Substitutions in a nanobody against a Bradyrhizobium DNA ligase

Target, an ATP-dependent DNA ligase from Bradyrhizobium (possibly one domain of it): MEAWLKVKSVQREKFPMVGFIKDPTGVAALYLGKQEGKELRYMGKVGTGWSRTTSRKIRDALDTVVSPKQKLTKPIKKPKATWVEPKFYADVEYRDITSEGLLRASSFKGLSKGTRRS

Starting nanobody and first template, numbered sequentially along the chain: QVQLVESGGGLVQAGGSLRLSCAASRSISSLLAIGWYRQAPGKQRELVADIFITGPEIYADSVKGRFTIARDNAKNTAYLQMNSLKPEDTAVYYCNARELRTGSEDLWGQGTQVTVSS

Predicted starting complex, target first:
Amino acid sequence: MEAWLKVKSVQREKFPMVGFIKDPTGVAALYLGKQEGKELRYMGKVGTGWSRTTSRKIRDALDTVVSPKQKLTKPIKKPKATWVEPKFYADVEYRDITSEGLLRASSFKGLSKGTRRS
Amino acid sequence: QVQLVESGGGLVQAGGSLRLSCAASRSISSLLAIGWYRQAPGKQRELVADIFITGPEIYADSVKGRFTIARDNAKNTAYLQMNSLKPEDTAVYYCNARELRTGSEDLWGQGTQVTVSS
């Protein structure tokens, strides 16, 4: 009876934010990308992992880099999105990647300006 | 830890000018924002000006056109140039820094008194 003892692995990675959904207190969701060679690929949406205070901090950062156009190489249809330059990164925990190439069970863990540790 | 030290406050006649400085103990180019708040006796602390790591400057309506925020990344110092001072600008002025790290609290200086006499 080993199957019920599985411990699901958790991955952690920093992804550039390419857009967000506005909320009166900050952000309701984040749209993530990943730079793969010349392409900035859509990696999915994160809708959880922040407090009200963190949501405001994310929003304050992203409001400084709003873009009229998506920076994803293959645009997506998200009519509620506000698009941004991918200058800020979300540190994200996730379980795995779907067959469509999207993060599954993702949760926000931190804000940074780049992938370098400093 | 980032530490903030304000200077430049004092007594000035209405219509005069002052320049406040806020020296940070490490690079201000890594902060989300650095800026100034003020608190007059019996009032809540209010934002005066902010400058974001990405460049945008934010001013309270009551100081627009009179106050200018700037930063010198080489000296790790933010400045608030206050022109056309009015008695209602009298307050303790606090330097504030917001780190990108989402678990961090805002950093505050000890404050510097600005008194504008008629």

All structures and binding outcomes here are predictions from modelling, not measurements.

1. If we introduce R98K + E99G, we see much looser predicted binding. In the template's CDR3, R98 forms a salt bridge with target D60, and E99 makes a backbone hydrogen bond to target K57. The variant has no reliable pose. Lysine may reproduce arginine's geometry poorly, or glycine may slacken the loop.

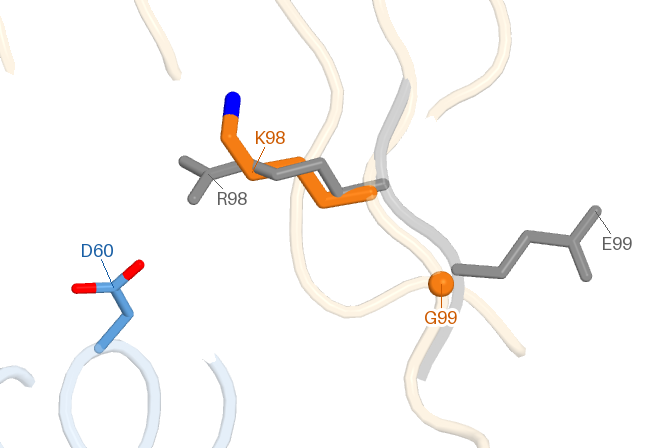
R98K + E99G beside target D60, with old side chains gray, new ones orange and target residues blue. In every panel, a dashed line is a polar contact in that particular model; the discussion ignores those that don't recur across predictions.

2. With F52Y + T102R, modelled association seems to deteriorate sharply. F52 in CDR2 rests against target D60 and T64, and T102 in CDR3 against target T54, F108, G110 and L111. The variant cannot be placed confidently, perhaps because arginine is too long for the space threonine occupies.

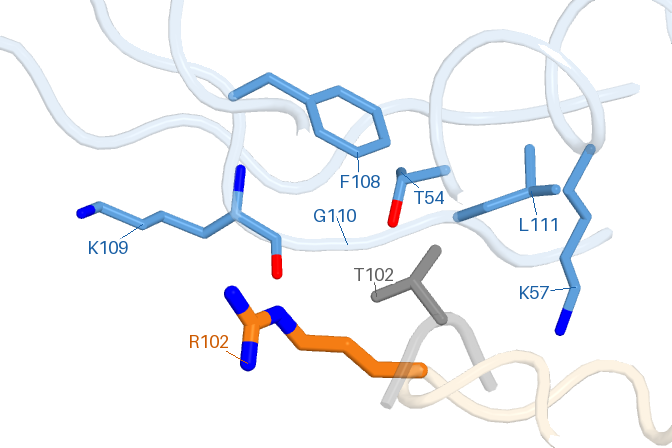
T102R overlaid on the template's pose, with target T54, K57, F108, K109, G110 and L111.

3. The predicted effect of I53N + E99W on binding is strongly negative. Binder I53 lies against target F88 and K113, where polar asparagine may be a poor partner for the aromatic ring. Tryptophan could also disturb the backbone bond to target K57. No dependable pose separates these possibilities.

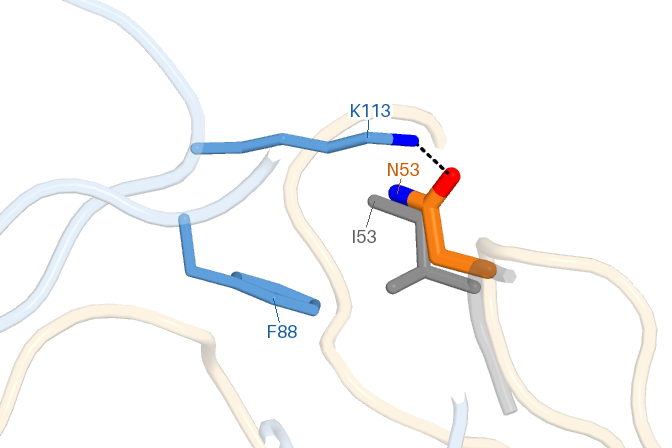
I53N with target F88 and K113.

4. Under R98A + T102V, interaction with the target is expected to be heavily disfavoured. Alanine cannot form the salt bridge to target D60, while valine keeps threonine's shape without its hydroxyl. Either polar loss could matter, and the new contacts are unresolved.

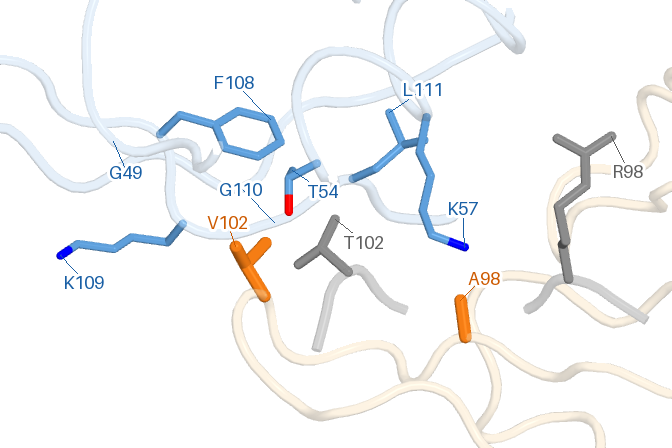
R98A + T102V with target G49, T54, K57, F108, K109, G110 and L111.

5. Seemingly, the F52A + T102I variant's predicted affinity is far lower than the template's. Alanine removes the ring covering target D60 and T64, and isoleucine adds bulk near target F108 and L111. No credible complex emerges, so lost packing and crowding both remain plausible.

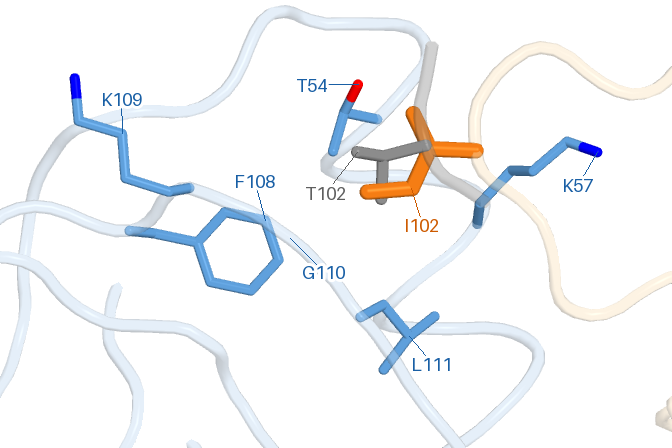
T102I with target T54, K57, F108, K109, G110 and L111.

6. If we introduce I53W + P56K, we see tighter predicted binding. In CDR2, W53 retains the contacts with target F88 and K113 and adds K87, while K56 meets target T64 as proline does. Binder S29 gains a backbone hydrogen bond to target K113. The broad indole may suit these aromatic and lysine side chains, although neither substitution is tested alone. Both enter the template.

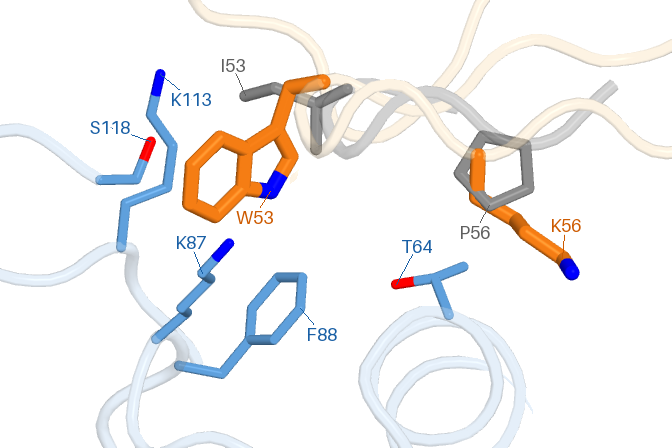
I53W + P56K with target T64, K87, F88, K113 and S118.

7. With R101E + T102G, modelled association seems to improve. Binder position 101 exchanges a backbone hydrogen bond to target K57 for packing and a hydrogen bond with target S112. G102 gives up threonine's packing and only grazes K57. Binder L100 and G103 gain backbone bonds to that lysine, while S104 loses its bond to it and meets target T53. Glycine may allow CDR3 to settle differently, but the gain belongs to the pair, and both are carried forward.

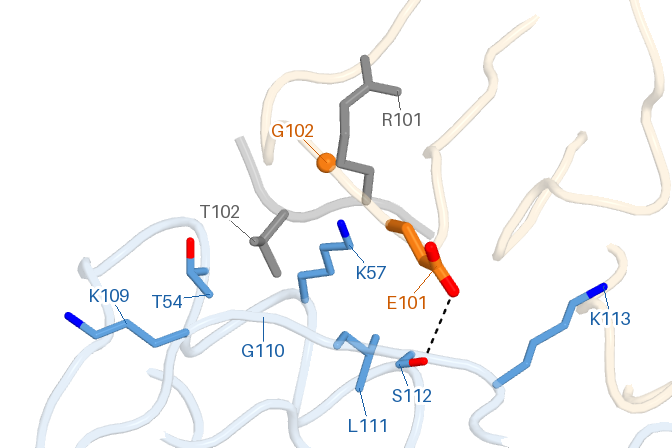
R101E + T102G with target T54, K57, K109, G110, L111, S112 and K113.

8. The computed effect of R98L + G103P on binding is strongly negative. Leucine cannot pair with the charge of target D60, and proline restricts the backbone where binder G103 bonds to target K57. Without a trustworthy pose, their contributions are unclear.

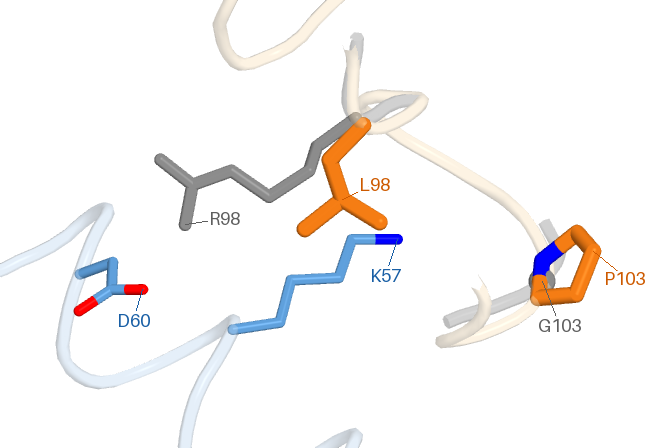
R98L + G103P overlaid on the template's pose, with target K57 and D60.

9. Under F52Y + E57L, interaction is predicted to be essentially unaffected. Tyrosine covers target D60 and T64 as phenylalanine does, suggesting room for the hydroxyl. Binder position 57 makes no persistent target contact as either residue. Neither substitution is retained from this variant.

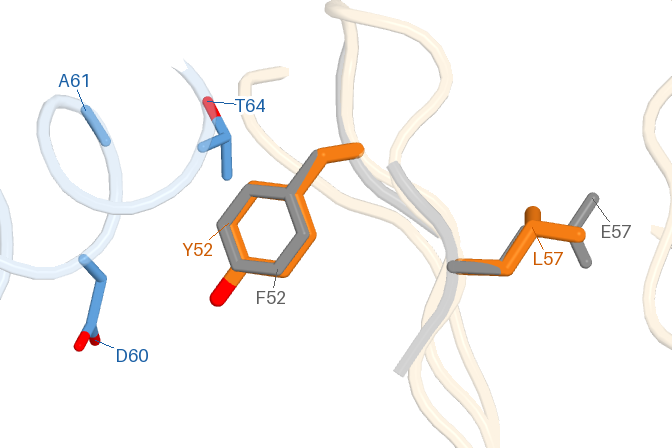
F52Y + E57L with target D60, A61 and T64.

10. The F52Q + K56T variant's computed affinity appears far lower than the template's. Both original CDR2 residues touch target T64, and F52 also covers target D60. Flexible, polar glutamine may be a poor replacement for a flat ring, but threonine's shorter reach could contribute, and the pose is uncertain.

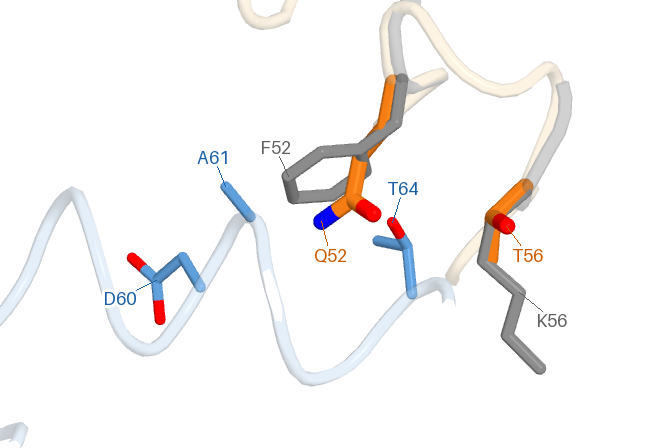
F52Q + K56T overlaid on the template's pose, with target D60, A61 and T64.

11. If we introduce L32Q + W53I, we see much looser modelled binding. In the template, L32 of CDR1 contacts target K57, A61 and F88, while W53 contacts target F88, K113 and R116. Both substitutions plausibly reduce the nonpolar cover around F88, although no reliable structure confirms this.

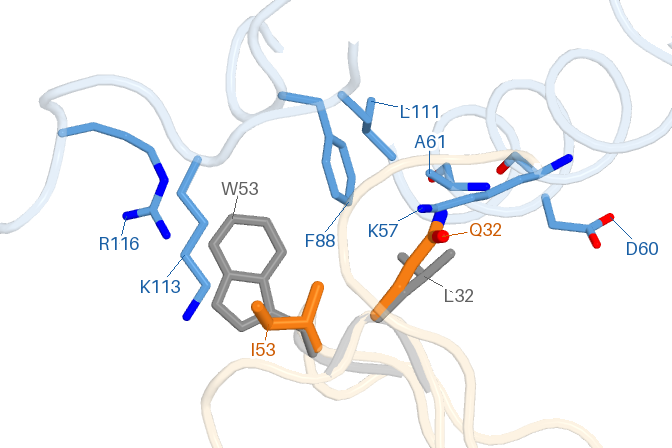
L32Q + W53I overlaid on the template's pose, with target K57, D60, A61, F88, L111, K113 and R116.

12. With F52Y + G103P, predicted association seems to improve. Y52 preserves the packing against target D60 and T64. Binder position 103 loses its backbone bond to target K57 and now only brushes it, but G102 gains such a bond. Binder E101 adds a hydrogen bond to the backbone of target K113, and S104 meets target T54. Proline may stabilise a useful loop shape, though its effect is not isolated. Both substitutions join the template, and their tolerance here suggests that T102R and R98L are the liabilities in variants 2 and 8.

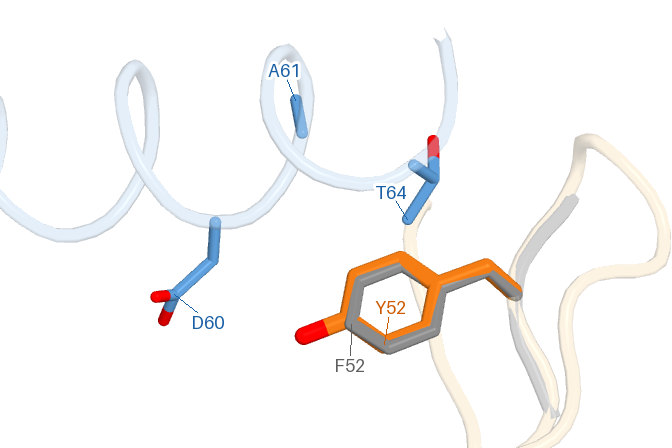
F52Y with target D60, A61 and T64.

13. The expected effect of S29L + R98L on binding is strongly negative. Binder S29 only skims target K113, whereas R98 bridges to target D60 despite the nearby positive charge of target R56. The variant has no convincing pose. Losing the bridge is the likelier cause, though added bulk in CDR1 cannot be excluded.

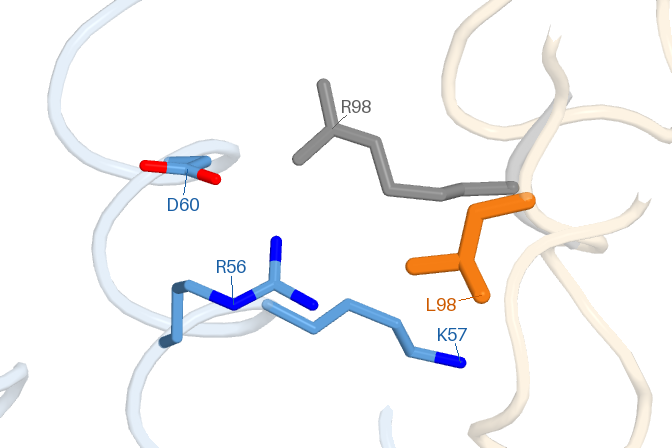
R98L overlaid on the template's pose, with target R56, K57 and D60.

14. Under Y52R + G102K, modelled interaction is heavily disfavoured. Arginine removes the ring lying on target D60 and T64, and lysine introduces bulk and like charge where binder G102 bonds to target K57. Either could explain why no clear pose emerges.

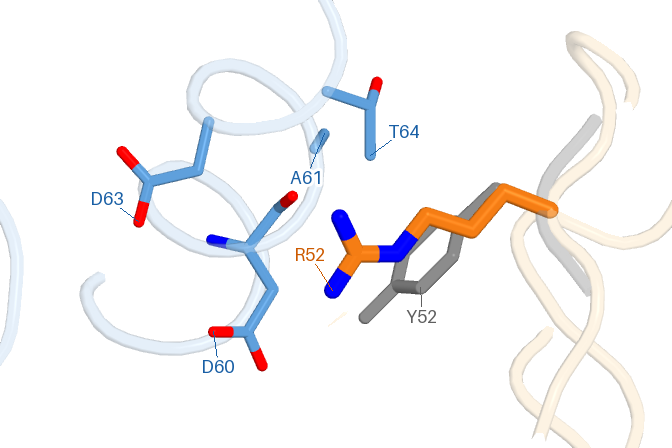
Y52R overlaid on the template's pose, with target D60, A61, D63 and T64.

15. Seemingly, the K56L + E101R variant's predicted affinity is far below the template's. Binder K56 touches target T64, and E101 bonds to target S112 and the K113 backbone. The new contacts are unresolved. Arginine is accommodated at 101 in the starting design but may not suit the remodelled loop, and leucine may also carry a cost.

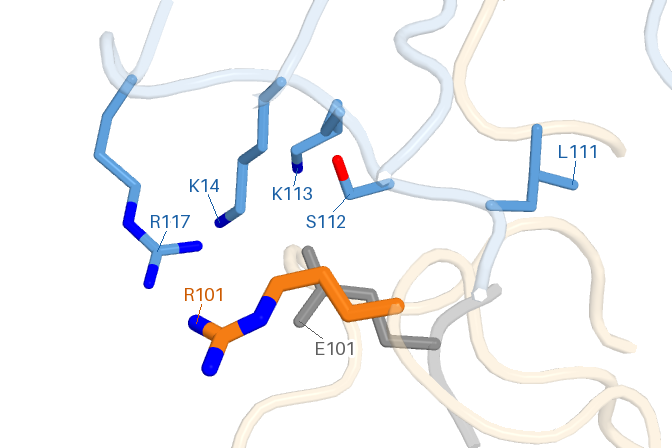
E101R with target K14, L111, S112, K113 and R117.

16. If we introduce E101Y + G102V, we expect much looser binding. Tyrosine replaces the carboxylate beside target S112 and K113, while branched valine may resist the backbone shape that lets G102 bond to target K57. The variant cannot be positioned reliably, so both explanations are tentative.

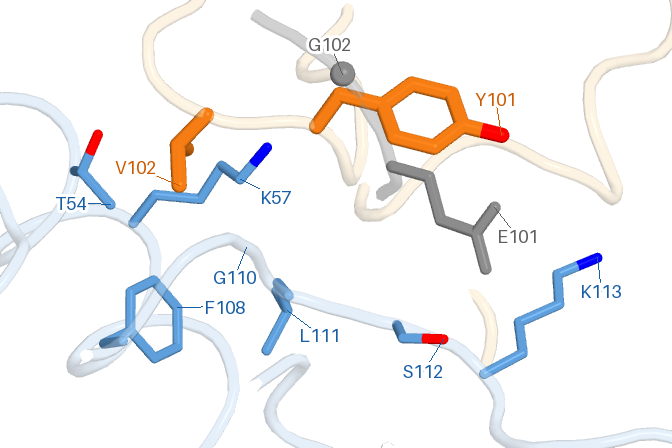
E101Y + G102V overlaid on the template's pose, with target T54, K57, F108, G110, L111, S112 and K113.

17. With Y52H + E99D, computed association seems to deteriorate sharply. D99 keeps the backbone bond to target K57, but H52 loses tyrosine's packing on target D60 and scarcely reaches T64. Binder W53 gains a hydrogen bond to target T64 while leaving K113, and binder T54 loses its bond to T64 and its contact with target V65. The smaller, more polar ring may unsettle CDR2, although aspartate could contribute.

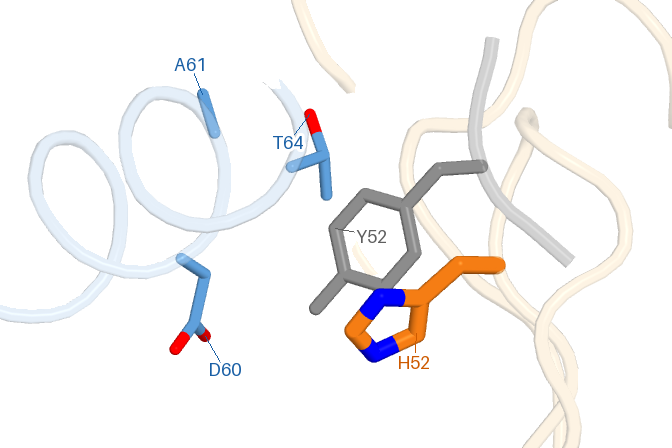
Y52H with target D60, A61 and T64.

18. The predicted effect of E101D + D106V on binding is strongly negative. Aspartate keeps the charge but may fall short of target S112 and K113, while valine cannot maintain the salt bridge from binder D106 to target R56. No dependable pose distinguishes the two.

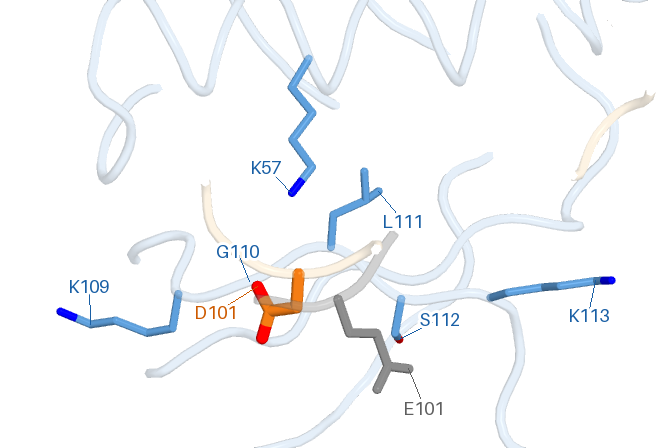
E101D with target K57, K109, G110, L111, S112 and K113.

The best design is variant 12, which carries F52Y + I53W + P56K + R101E + T102G + G103P. Its interface is modelled with confidence, and its predicted binding is far better than that of the starting nanobody.

Final sequence: QVQLVESGGGLVQAGGSLRLSCAASRSISSLLAIGWYRQAPGKQRELVADIYWTGKEIYADSVKGRFTIARDNAKNTAYLQMNSLKPEDTAVYYCNARELEGPSEDLWGQGTQVTVSS

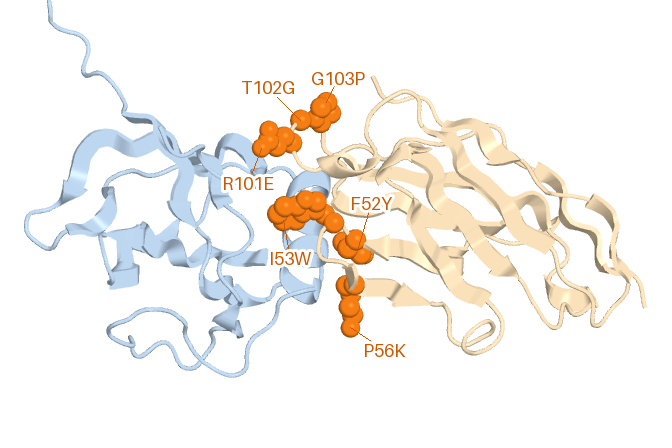
The final complex, with the target pale blue, the binder pale orange and side chains that differ from the start as orange spheres.

For this target, the predictions favour phenylalanine or tyrosine at binder position 52, over target D60 and T64, and nonpolar L32, W53 and L100 around target F88. Binder T54 supplies a hydrogen bond to target T64, with K56 alongside. In CDR3, they favour arginine at 98 and an acid at 106, opposite target D60 and R56 respectively, and glutamate at 101, reaching target S112 and K113. Glycine at 102 and proline at 103 suit a loop that holds target K57 through backbone hydrogen bonds and sets S104 against target T53 and T54.

The predictions argue against small or strongly polar residues at binder position 52, less nonpolar surface around target F88, disruption of either salt bridge, replacement of E101 in the final loop, and bulk at 102. Because every variant contains two substitutions, these single-position preferences remain inferences.